# A helical minibinder against a DUF4296 domain

The surface covered by this binder was largely helical, with an aromatic and aliphatic centre bordered by charged side chains and a short loop. It belonged to a DUF4296 domain-containing protein from Ignavibacteria.

Target sequence: MKPVKKDSKIILCSLILLFFSLSCNKNKLSEDVAVKVYVEKIVVEEKYATQPDSIVFYKSKIFSKYNTSEEALKLFMYDLGFKSEFWNNFFKKADEYLIQLKKDRVID

Starting binder, 70 residues: MSELARIFRAASGYEDRIKLFKSAIQAIHAALENPETAQELIPRAIDLISSPDFRFDPDVEEFVEEVERL

The two are predicted to dock like this:
Amino acid sequence: MKPVKKDSKIILCSLILLFFSLSCNKNKLSEDVAVKVYVEKIVVEEKYATQPDSIVFYKSKIFSKYNTSEEALKLFMYDLGFKSEFWNNFFKKADEYLIQLKKDRVID
Amino acid sequence: MSELARIFRAASGYEDRIKLFKSAIQAIHAALENPETAQELIPRAIDLISSPDFRFDPDVEEFVEEVERL
């Protein structure tokens, strides 16, 4: 029987990864991160509206920076869309973040 | 409701996109008493208005008009 110890380590690592996957269900976007990801995404899409390759490139950098994905943001927005008070608060924070980006001359 | 159509027609740049997205869901919330009634409209609004080409998409324009009739 080949590497029983190696198979045991693989099984243990698989269980640890499965456990992290269950904890990764808790790795849904936090609101504060979602605000930043959403705003930065919209800014990039509008800035590079005529340059689709630039949109893809800079959006991937945003998602990498926040360790997330466009799908994760969409799922966050779906859940948020049914919660009117949280919807309103999210966009209050988004507006504040946008103002900060302009103030820091990150955007126009 | 007429506010949403005005925002859509005037939308230019990232500030107006954010405002349109916020206002579309707020309009659905205001028109519908029950979140279950909104269950089909909210995901559809999110999908349609999230697109960077929303201004040129006749499906978005039609959707805005549908929400106005609520």
């Amino acid at each position: 029987m080949k590497p029983v110890k190696k198979d045991s380590k693989i099984i243990l690592c698989s269980l640890i990864l499965l456990f992290f996957s269950l904890s990764c269900n808790k790795n849904k976007l936090s609101e504060d991160v979602a605000v930043k990801v959403y705003v930065e995404k919209i800014v990039v899409e509008e800035k590079y509206a005529t340059q689709p390759d630039s949109i893809v490139f800079y959006k991937s950098k945003i998602f990498s920076k926040y360790n997330t994905s466009e799908e994760a943001l969409k799922l966050f927005m779906y859940d948020l869309g049914f919660k009117s008070e949280f919807w309103n608060n999210f966009f209050k924070k988004a507006d504040e973040y946008l103002i900060q980006l302009k103030k820091d001359r990150v955007i126009d | 409701m007429s506010e949403l159509a005005r925002i859509f027609r005037a939308a230019s740049g990232y500030e107006d996109r954010i405002k349109l997205f916020k206002s579309a869901i707020q309009a659905i919330h205001a028109a519908l008493e029950n979140p279950e009634t909104a269950q089909e409209l909210i995901p559809r609004a999110i999908d349609l208005i999230s697109s960077p080409d929303f201004r040129f998409d006749p499906d978005v324009e039609e959707f805005v008009e549908e929400v106005e009739r609520l």

All structures and binding outcomes described here were computational predictions, not experimental measurements. Swaps always refer to the binder, and each candidate was compared with the parent sequence, the best design up to that point.

## Helix 2 and the aromatic centre

With K22->F, the modelled interface deteriorated. The binder's lysine, on helix 2, had rested against target F91 and hydrogen-bonded to W87 through the backbone. Phenylalanine touched target W87, N88 and F91, but that bond disappeared, as did the contact of binder H29 with W87. A rigid ring may have fitted less easily than flexible lysine.

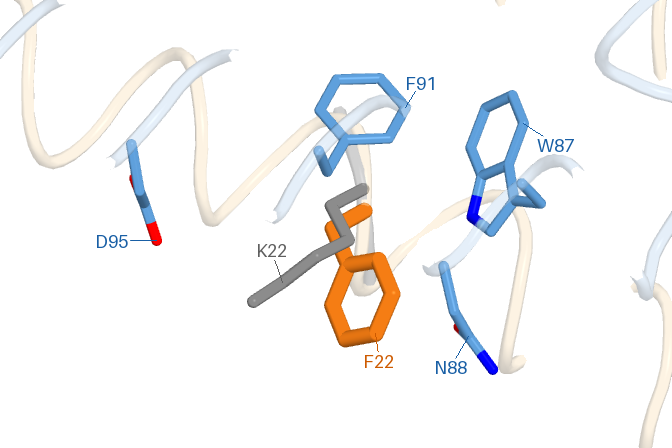
K22->F near target W87, N88, F91 and D95, with the old side chain gray, the new one orange and target residues blue. Only one of the repeated predictions is pictured each time, with dashes for its possible hydrogen bonds; the description keeps to bonds found in a majority of the models.

K22->S + Q39->W + P52->Y greatly reduced predicted binding. Serine and tryptophan kept their predecessors' contacts, and the loop tyrosine added target I55 to E45. Binder H29 again left target W87, but no single swap could be blamed.

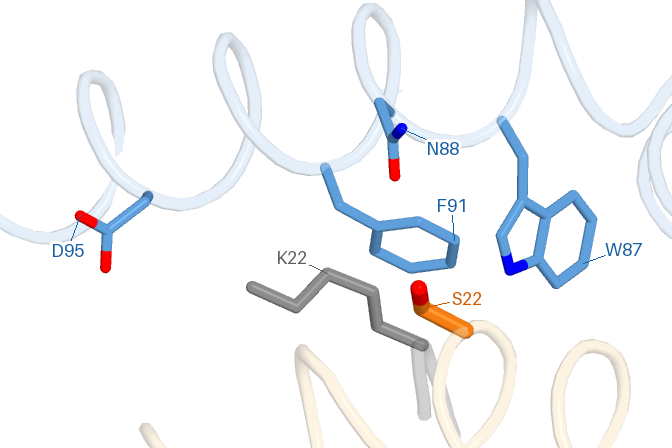
K22->S beside target W87, N88, F91 and D95.

K22->A + Q39->A + R55->Y underperformed badly in silico. The alanines preserved the existing contacts, but in the binder's loop, a salt bridge to target E46 became a neutral hydrogen bond. Weaker charge pairing may have contributed.

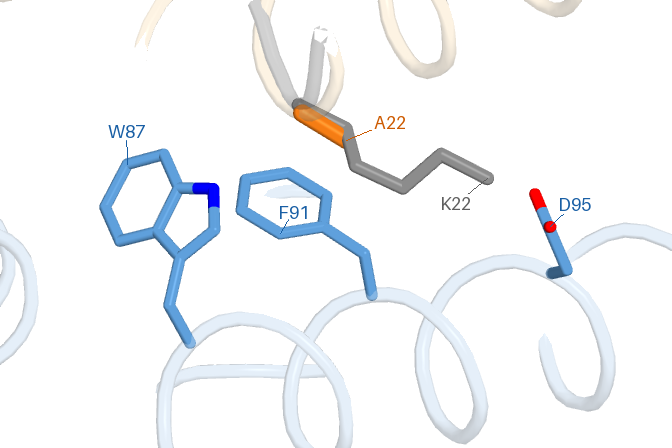
K22->A beside target W87, F91 and D95.

## The charged border and its neighbours

R17->E + F21->N + P52->S + R55->L sharply reduced predicted binding, and the model could not place the binder reliably. Both arginines had paired with target E46, while binder F21 had lain among target Y38, M77, W87 and F91. Removing that ring while bringing negative charge to an acidic patch was probably too disruptive.

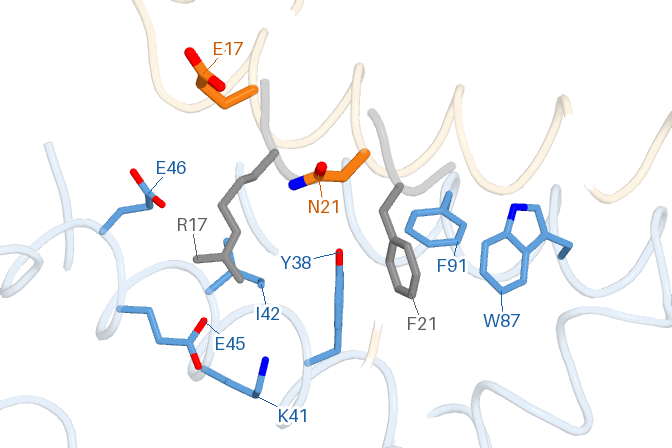
R17->E and F21->N overlaid on the parent's pose, near target Y38, E45, E46 and W87.

S50->G improved the modelled interface and entered the parent sequence. Both residues at this helix 3 position only grazed target K41 and E45, so the contacts did not explain the gain. Removing the side chain may have eased the helix's approach.

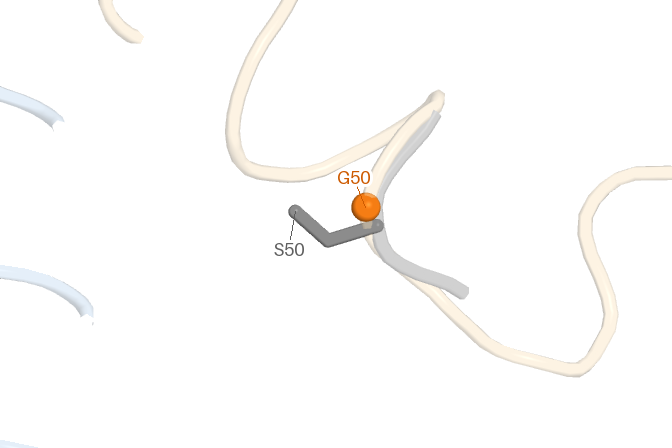
S50->G, with no target residue near enough to draw.

Predicted binding fell steeply with R17->L. Arginine had lain along target I42 and formed salt bridges with E45 and E46, despite the nearby positive charge of K41. Leucine kept only I42, and binder Y14 and D47 also lost nonpolar contacts. Giving up the salt bridges without compensation was the likely cost.

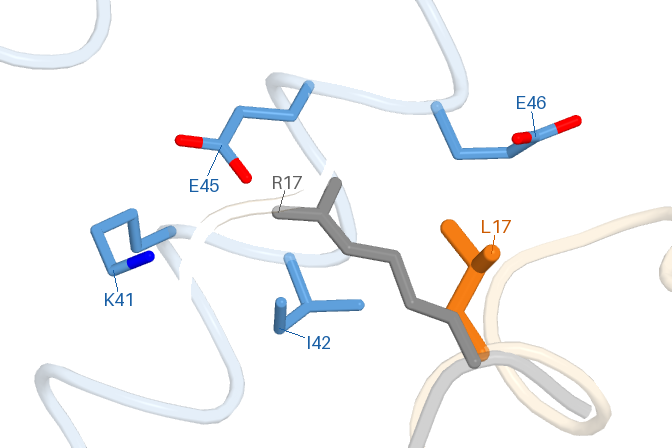
R17->L among target K41, I42, E45 and E46.

## The facing sides of helices 2 and 3

I25->K + Q26->A + Q39->R underperformed severely in silico, leaving the binding position uncertain. Binder I25 had leaned on target W87, whereas Q26 and Q39 had made little contact in this parent. Putting a charge in that hydrophobic spot was a plausible but untested cause.

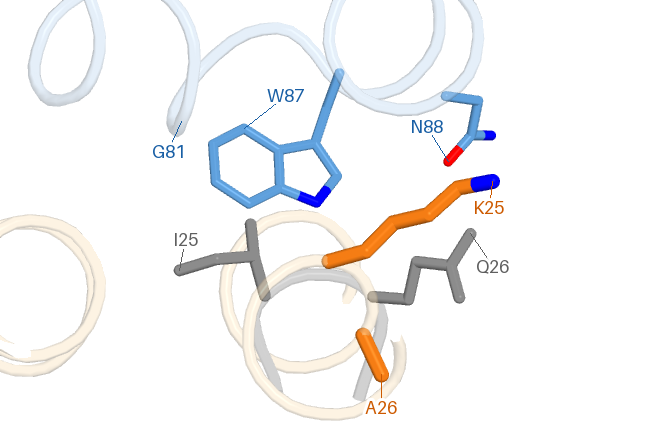
I25->K and Q26->A overlaid on the parent's pose, near target G81, W87 and N88.

The modelled interface deteriorated greatly with G50->Q. The new residue gained a backbone hydrogen bond to target K41, but binder I18 lost target Y38. Since glycine had also beaten serine, this position probably offered little room.

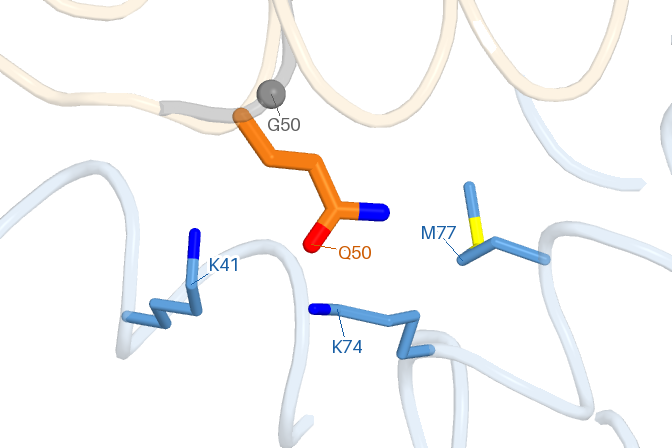
G50->Q near target K41, K74 and M77.

F21->V reduced predicted binding. Of the ring's target partners Y38, M77, W87 and F91, valine retained only F91. Its short, branched side chain was probably unable to reach across the site.

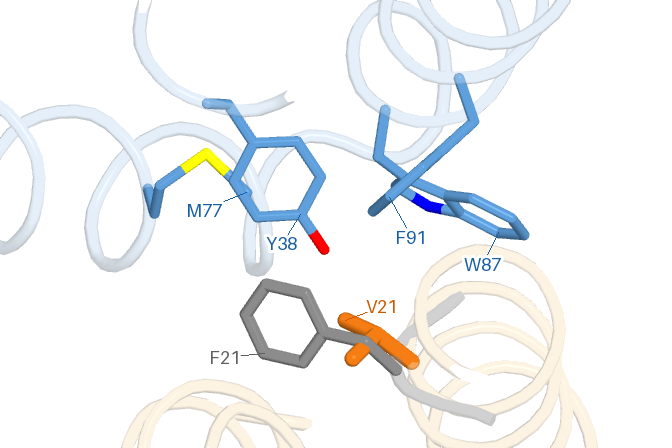
F21->V facing target Y38, M77, W87 and F91.

F8->Y + F21->Q + Q39->R outperformed the parent in silico, and all were carried forward. Binder position 8, on helix 1, stayed off the target, and position 39 still only brushed target F82. Glutamine, longer than valine, reached target W87 and F91 but not Y38 or M77. These contacts did not account for the improvement, though they showed that position 21 need not be aromatic.

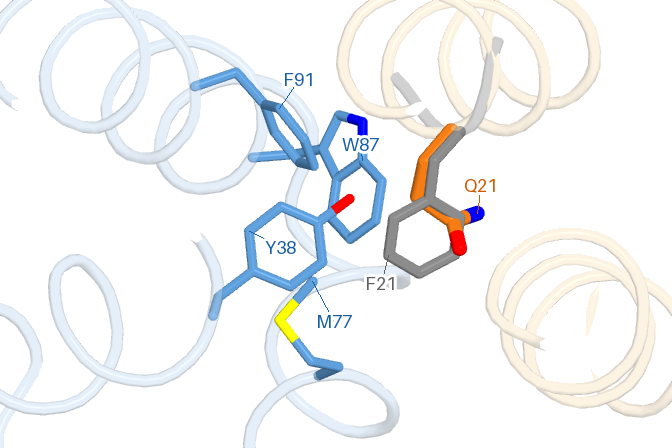
F21->Q facing target Y38, M77, W87 and F91.

## The two ends of the interface

R17->V + P35->D + I42->L lowered predicted binding. Valine touched target I42 and E46 without salt bridges, aspartate gave up a light contact with target F82, and leucine exchanged target G81 for W87. New hydrogen bonds, from binder G13 to target E46 and binder Q21 to target Y38, did not make up the difference.

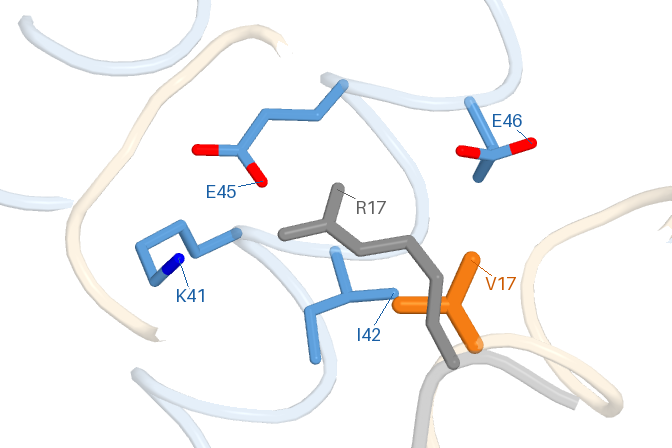
R17->V among target K41, I42, E45 and E46.

Y14->W + R39->A + D47->T made the modelled interface deteriorate sharply. At the start of helix 2, tryptophan lost the tyrosine's contacts with target V43 and K102. Alanine settled against target F82, while threonine kept the hydrogen bond to target Y78 but no longer nestled against it. Either loss could have mattered.

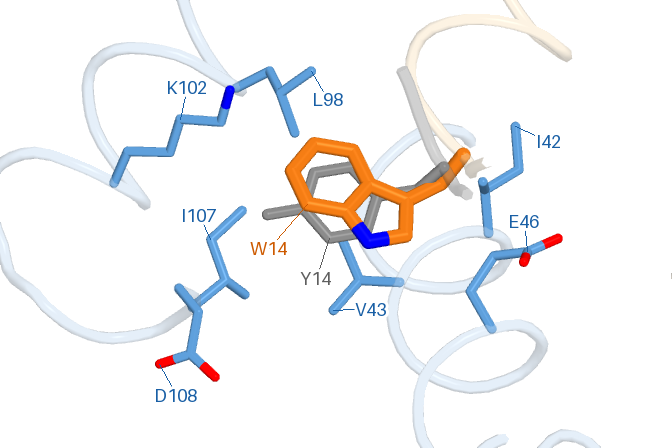
Y14->W near target I42, V43, E46, L98, K102 and I107.

For Y14->F + R17->N + I18->N, predicted binding was greatly reduced, with no dependable binding geometry. Binder I18 had sat against target Y38, I42 and F91, a greasy patch probably ill suited to asparagine. The salt bridges of binder R17 were removed too.

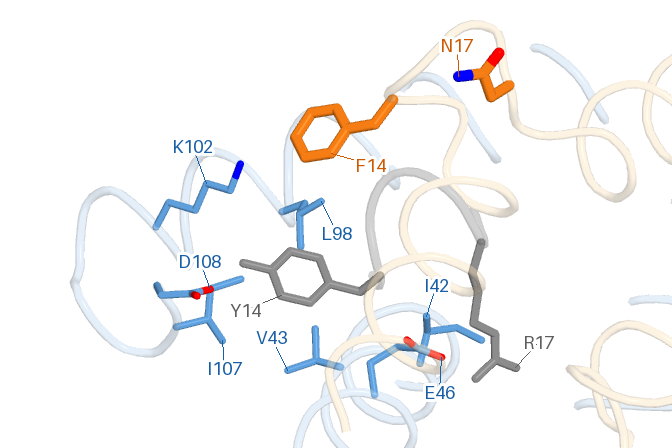
Y14->F and R17->N overlaid on the parent's pose, near target I42, V43, E46 and L98.

Y14->F + R17->L + Q21->R + D47->S also underperformed heavily in silico, and its placement was unreliable. It included R17->L, already costly alone, put a charge beside target W87 and F91, and shortened the side chain that had bonded to target Y78.

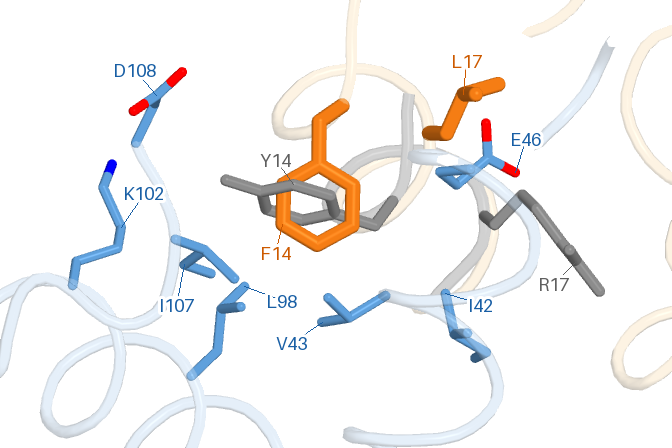
Y14->F and R17->L near target I42, V43, E46 and L98.

P35->D alone reduced predicted binding. The light touch of this helix 3 proline on target F82 vanished, and distant contacts shifted: binder Q21 left target W87 for Y38, and binder K22 traded its bond to target W87 for a salt bridge with D95. Proline may have helped position the helix. This swap could also have contributed to the earlier decline with R17->V.

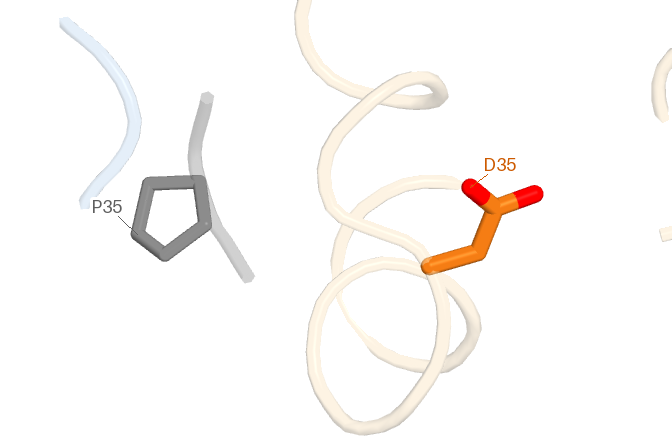
P35->D, with the old binder overlaid on the new pose and no target residue near enough to draw.

With Y14->P + R17->V + H29->L + P43->A, the modelled interface improved, and the candidate became the parent sequence. Proline, well suited to a helix's first turn, covered target V43, E46 and L98, less than tyrosine had. Valine lacked arginine's salt bridges, but binder G13 gained a backbone hydrogen bond to target E46, as in the earlier valine candidate.

At the other end of helix 2, leucine gave up histidine's hydrogen bond to target G81 and lay against F82, S84 and W87. Alanine kept the contact with target Y78, and binder Q21 bonded to target Y38. A closer nonpolar fit may have offset the lost charge pairs, although no swap could be credited alone.

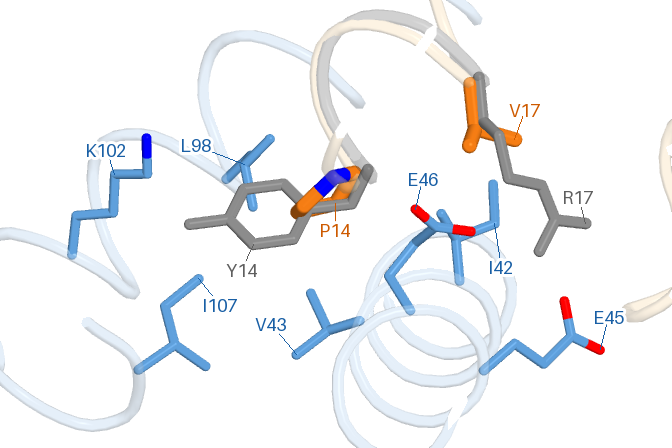
Y14->P and R17->V near target I42, V43, E45, E46 and L98.

P14->Y + V17->R + L32->Q underperformed in silico. The restored residues reached target I107 and D108 and recovered the salt bridges to E45 and E46. However, binder G13 lost its bond to target E46, and the loop glutamine lacked leucine's slight contact with target F82. Either the reversions or the loop swap could have been responsible.

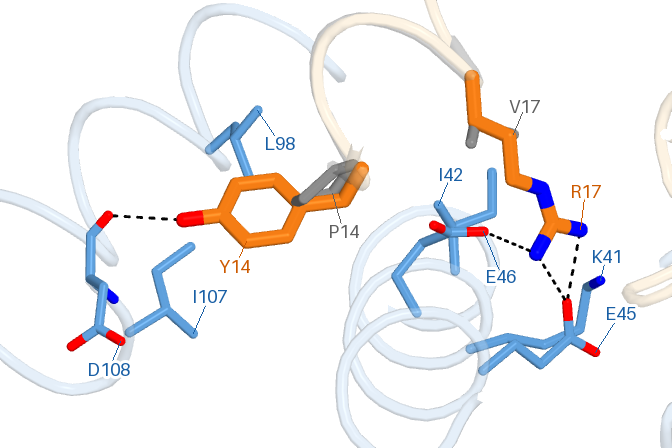
P14->Y and V17->R near target I42, E45, E46, I107 and D108.

## What the predictions favored

The best design carried F8->Y + Y14->P + R17->V + F21->Q + H29->L + Q39->R + P43->A + S50->G. It far outperformed the starting binder in silico, with a confidently predicted interface.

Final sequence: MSELARIYRAASGPEDVIKLQKSAIQAILAALENPETARELIARAIDLIGSPDFRFDPDVEEFVEEVERL

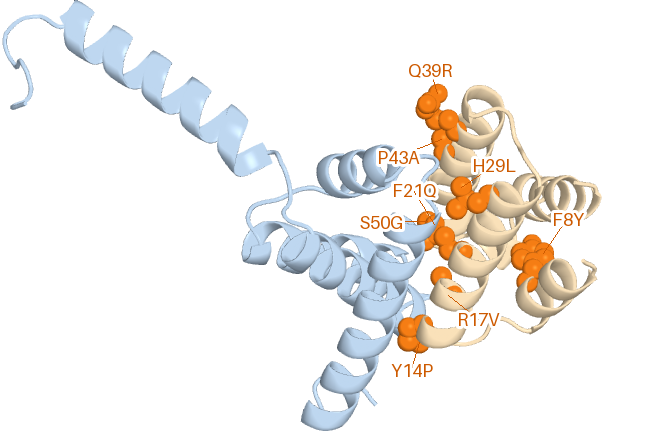
The final complex, with the target pale blue, the binder pale orange and side chains that differ from the start as orange spheres.

The predictions favored nonpolar side chains at binder positions 18, 25, 29, 42 and 46, covering target Y38, M77, Y78, F82, W87 and F91. Glutamine at binder 21 supplied a hydrogen bond to target Y38. Compact residues at binder 14 and 17 worked as part of a combination, with the G13 backbone bonding to target E46. Around the edge, binder E15, D47 and R55 paired with target K102, K74 and E46 respectively.

Single swaps gave the firmest guidance. The predictions favored glycine at binder position 50, lysine over phenylalanine at 22 and proline over aspartate at 35, and disfavored a lone leucine at 17 or valine at 21. Combinations further cautioned against charged or polar replacements for binder I18 and I25. This target appeared to reward a close overall fit more than added bulk or extra salt bridges.